# Tuning a minibinder against a WYL domain-containing protein

The target, a WYL domain-containing protein from Thermoactinomycetaceae: MVDIVLQQAVRKNEPVEIIYMDNRAGAITQRQIRIYRMTAETVKAYCYERQAVRTFRRDHILAAQRGERRRGSRQ

The starting 94-residue minibinder: MKISKEEREEAEREFDRIVKKDPEEEGEQLKSLERNGKRVFVILEKESEKDEMLLAVLIGNGDEVVIVVQEFPSEEEAREEGIRQLVEFLRENQ

The site lies mainly on the target's strands, where Y36, Y46, A52 and V53 offer nonpolar surface among the positively charged R34, R37, K44 and R57. The binder covers it with its own strands and neighbouring loops. All structures and outcomes here are model predictions, untested by experiment.

Each variant makes one swap in the binder and is compared with the incumbent, the best design so far, beginning with the starting sequence.

## 1. P23T

Would P23T hurt the binder's grip on the target?

Prediction: Yes, it would weaken binding. The backbone of P23, in a binder loop, hydrogen-bonds to target K44. Threonine bonds to K44 and, through its backbone, to target T55, but binder E45 loses its hydrogen bond to target Y36. Proline's rigidity may be worth more than the added bond.

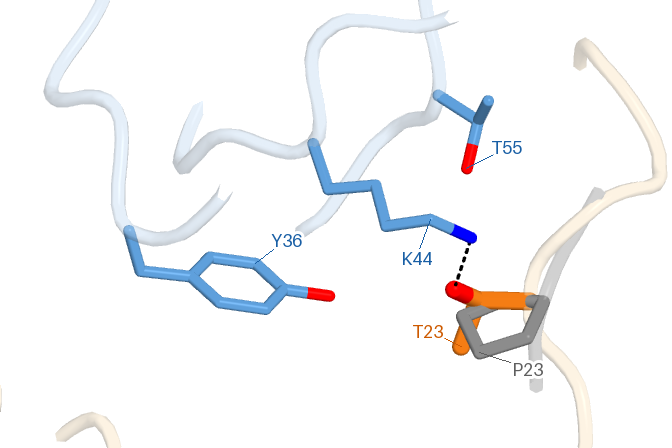
P23T near target Y36, K44 and T55, with the old side chain gray, the new one orange and target residues blue. The close-ups each come from a single predicted structure, whose polar contacts are dashed; the discussion ignores those that don't recur across predictions.

## 2. P23D

The budget covers only variants that improve binding. Does P23D qualify?

Prediction: It doesn't; binding goes down. Aspartate trades the backbone bond for a salt bridge with target K44, and binder I67 and V69 gain contacts with target S73 and R74, respectively. Yet the E45–Y36 bond disappears again. Matching the nearby charge apparently cannot make up for losing proline.

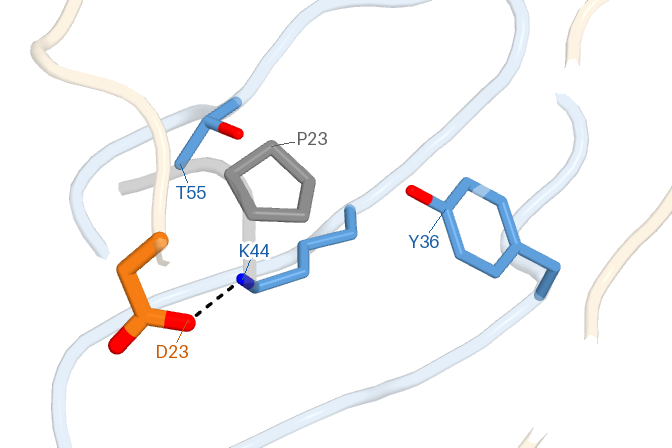
P23D with target Y36, K44 and T55.

## 3. E45K

Does E45K make this a weaker binder?

Prediction: Yes, far weaker, with no dependable bound arrangement. E45, on the binder's second strand, forms salt bridges with target R37 and K44 besides bonding to Y36. Lysine puts a positive charge beside two others, probably turning attraction into repulsion.

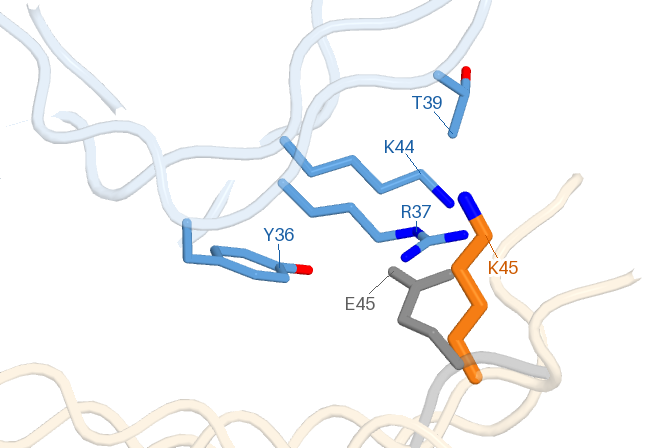
E45K laid onto the earlier design's pose, with target Y36, R37, T39 and K44.

## 4. L58M

Is L58M a gain or a loss for binding?

Prediction: Seemingly a large loss. L58, on the binder's third strand, rests against target Y36 and V53; with methionine, the complex cannot be modelled reliably. Both side chains are hydrophobic, so leucine's compact, branched shape may be what matters.

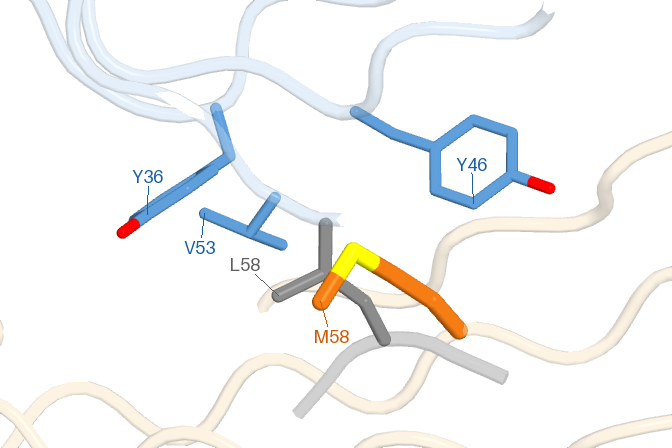
L58M with target Y36, Y46 and V53.

## 5. E47L

Is binding worse or better with E47L?

Prediction: Worse. E47, on the binder's second strand, forms a salt bridge with target R37, which leucine only grazes. Binder E64 also loses its salt bridge with target R71. An uncharged side chain seems a poor partner for R37.

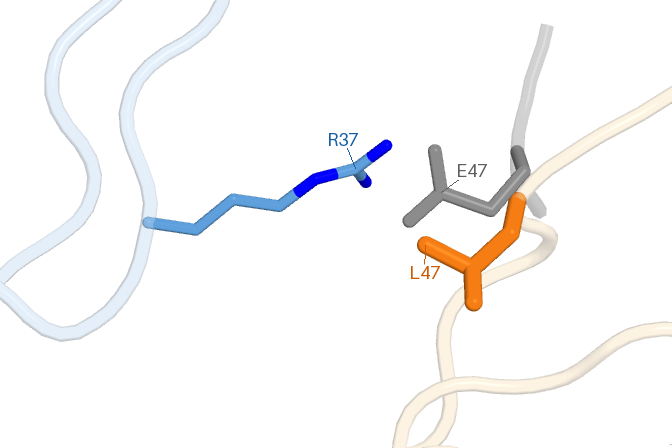
E47L with target R37.

## 6. G27L

Would G27L loosen the binder's hold?

Prediction: Yes, severely. G27 sits in a binder loop, just brushing target R54 and T55, and the leucine variant finds no convincing placement. There may be no room for a large side chain, or the loop may need a backbone shape that glycine adopts more easily.

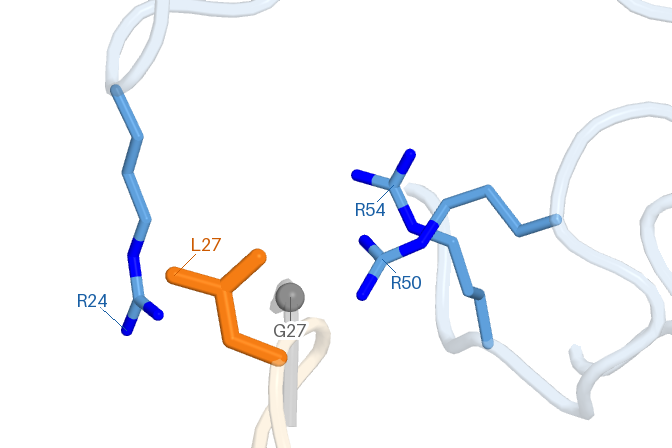
G27L with target R24, R50 and R54.

## 7. E45D

If only improved binding earns a place in the budget, does E45D qualify?

Prediction: It doesn't; binding drops sharply, and the docking becomes uncertain. Aspartate keeps the negative charge but is one methylene shorter, so it may fall short of target R37 and K44. Together with E45K, this suggests that the position needs both charge and reach.

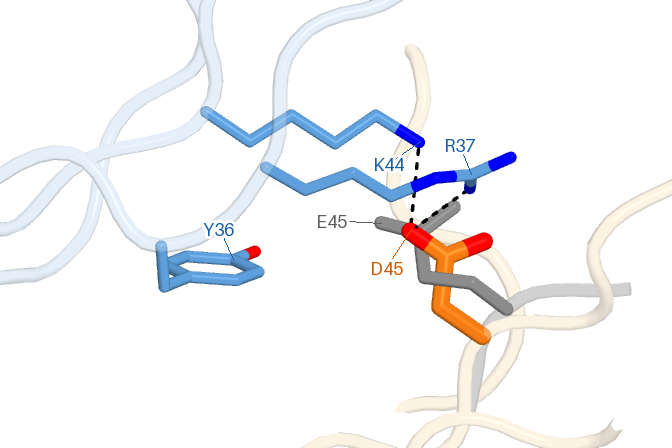
E45D with target Y36, R37 and K44.

## 8. F41M

Might F41M make this a weaker binder?

Prediction: Yes, much weaker. F41, on the binder's second strand, lies against target A52 and V53. Methionine leaves the binder without a reliable position on the target. A flexible chain probably cannot replace the ring's broad, rigid surface.

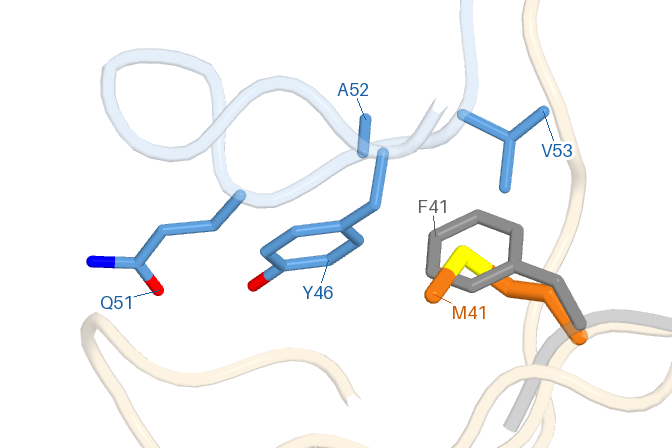
F41M laid onto the earlier design's pose, with target Y46, Q51, A52 and V53.

## 9. F41S

Would you call F41S a gain or a loss for binding?

Prediction: Seemingly a loss. Small, polar serine gives up the contacts with target A52 and V53 and makes no lasting ones of its own. The binder shifts, parting its P23 from target K44 and its E26 from target Y20. The ring appears to help seat the whole interface, though the contacts don't explain why serine costs less than methionine.

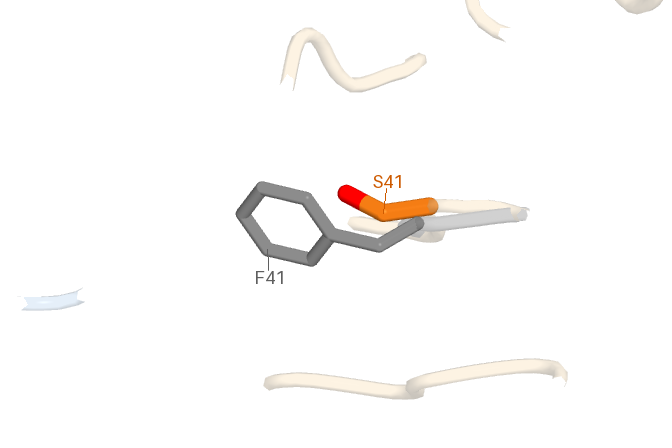
F41S, with the old binder laid onto the new pose and no target residue close enough to draw.

## 10. E28I

Is binding worse or better with E28I?

Prediction: Far worse, with no trustworthy model of the complex. Binder E28 only skims target V53, so its contacts don't explain the loss. A branched, hydrophobic residue may disturb the loop it sits in.

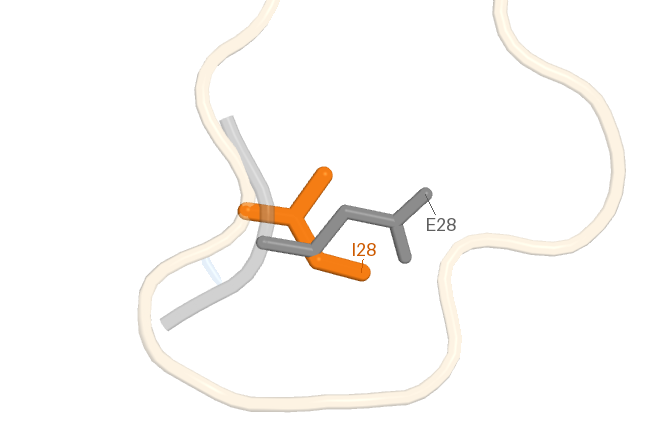
E28I, with no target residue close enough to draw.

## 11. P23S

Would P23S hurt the binder's grip?

Prediction: Yes, it would weaken binding. Serine keeps the backbone bond to target K44, but binder E45 again lets go of target Y36. Threonine, aspartate and serine all fall short, which suggests that proline contributes by constraining the loop.

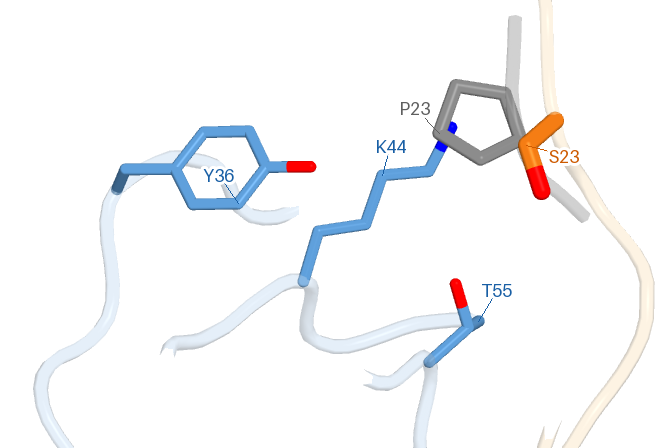
P23S with target Y36, K44 and T55.

## 12. E24Q

Does E24Q qualify for a budget reserved for better binders?

Prediction: It doesn't; binding is about flat. At this binder loop position, glutamate and glutamine alike make only glancing contact with target T55. Binder E26 loses its packing against target R57 at little apparent cost. The charge at 24 seems dispensable, and the incumbent stays.

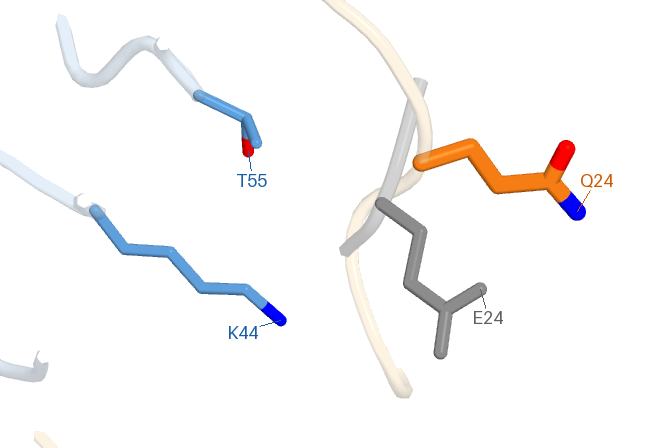
E24Q with target K44 and T55.

## 13. F41L

Does F41L leave us with a weaker binder?

Prediction: Yes, a far weaker one, with no settled placement. Leucine is hydrophobic but smaller than phenylalanine and lacks its flat face. Alongside methionine and serine, it suggests that target A52 and V53 are best covered by the ring.

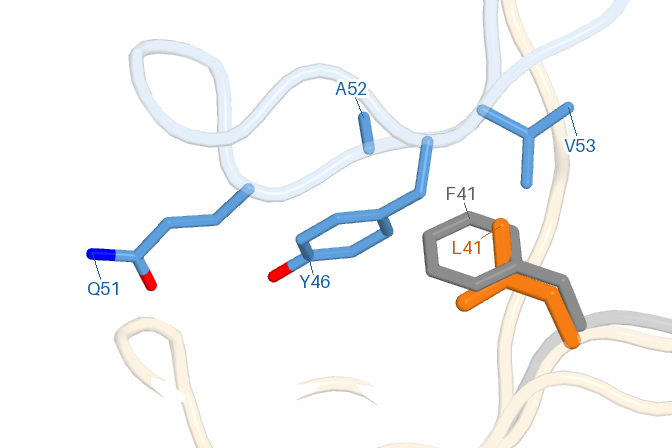
F41L laid onto the earlier design's pose, with target Y46, Q51, A52 and V53.

## 14. K50N

Is K50N a gain or a loss for binding, in your view?

Prediction: Seemingly a loss. Neither lysine nor asparagine at this binder loop position stays in contact with the target. The salt bridge between binder E64 and target R71 disappears, but the contacts don't show how the swap causes this. The starting design remains the incumbent.

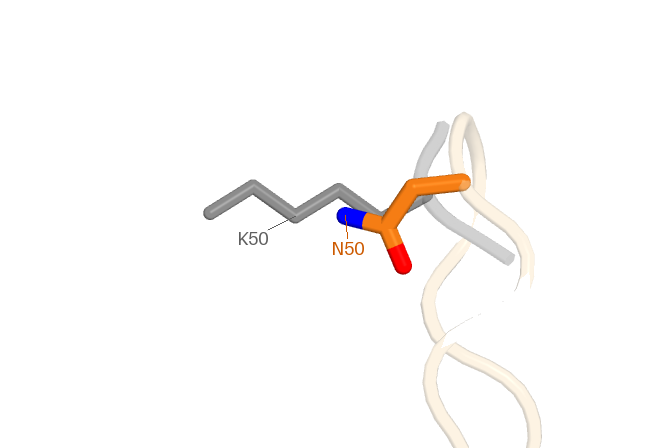
K50N, with no target residue close enough to draw.

## 15. D63E

Is binding worse or better with D63E?

Prediction: Better. D63, in a binder loop, leans on target R70 and forms a salt bridge with it. Glutamate instead hydrogen-bonds to R70 through the backbone, and neighbouring G62 gains a backbone bond to target Y46. The longer side chain may let the loop settle more favorably. The E64–R71 salt bridge is lost here too, so it is evidently not essential. This variant becomes the incumbent.

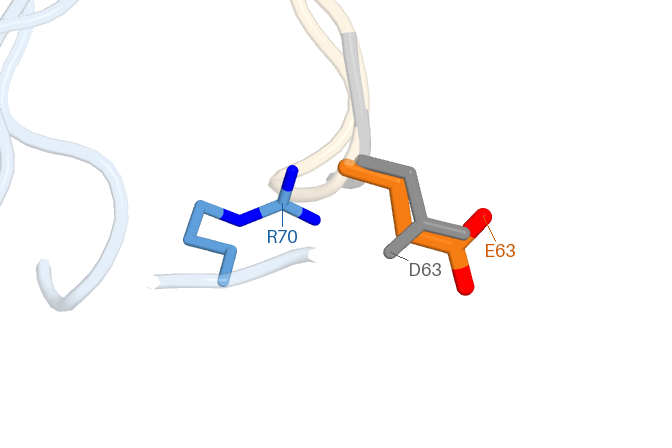
D63E with target R70.

## 16. Q29D

Would adding Q29D to the D63E incumbent hurt its grip?

Prediction: No, it would improve it. Q29, in a binder loop, has no stable target contact, whereas aspartate nestles against target R50 and A52 and forms a salt bridge with R50. Binder E26 gains a salt bridge with target R54, L30 bonds backbone to backbone with target V53, and F41 reaches target Y46.

The new charge pair plausibly anchors the loop along the target's strand. That appears to outweigh losing the E45–Y36 bond and the packing of binder E26 and I43 against target Y20 and V53, respectively. The swap is carried forward.

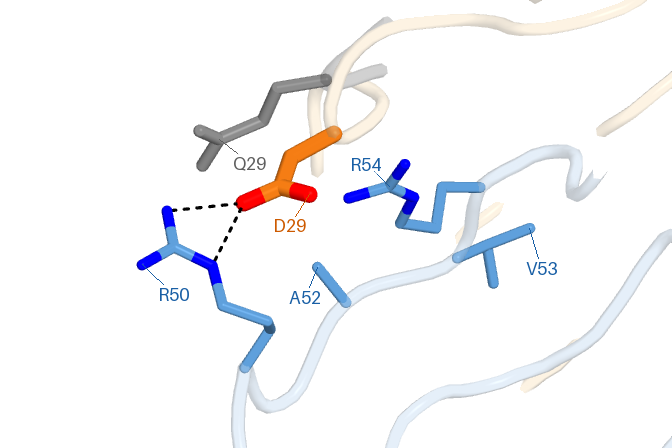
Q29D with target R50, A52, V53 and R54.

## The final design

The best design is Q29D/D63E, predicted to bind far better than the start and with a confidently modelled interface.

Its sequence: MKISKEEREEAEREFDRIVKKDPEEEGEDLKSLERNGKRVFVILEKESEKDEMLLAVLIGNGEEVVIVVQEFPSEEEAREEGIRQLVEFLRENQ

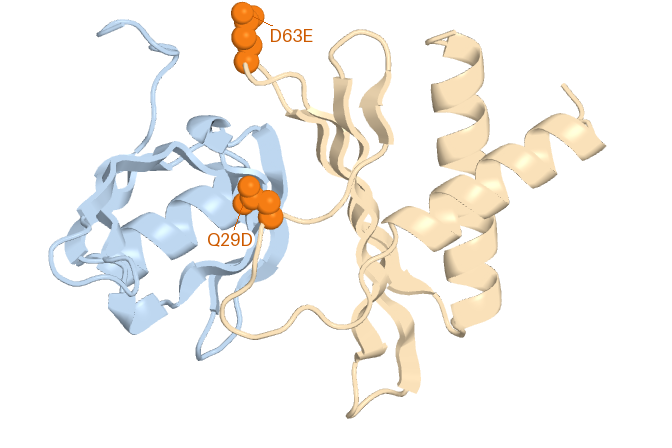
The whole final complex, with the target pale blue, the binder pale orange and the side chains that differ from the start as orange spheres.

## What this target wants

The predictions favor a closely fitted hydrophobic centre: phenylalanine at binder position 41 against target Y46, A52 and V53, and leucine at 58 against Y36 and V53. Binder L30, I43, A56, V65 and I67 extend this surface, though no variant probes them.

Around that centre, they favor acids facing the target's basic residues: a full-length glutamate at 45 for R37 and K44, E47 for R37, and D29 for R50, with the unvaried E26 meeting R54. They also favor proline at 23, glycine at 27 and glutamate at 63, probably for loop shape, while 24 tolerates glutamine.

The models argue against shortening or reversing the charged side chain at 45, replacing the ring at 41, putting methionine at 58 or asparagine at 50, and placing bulky hydrophobic residues at 27, 28 or 47.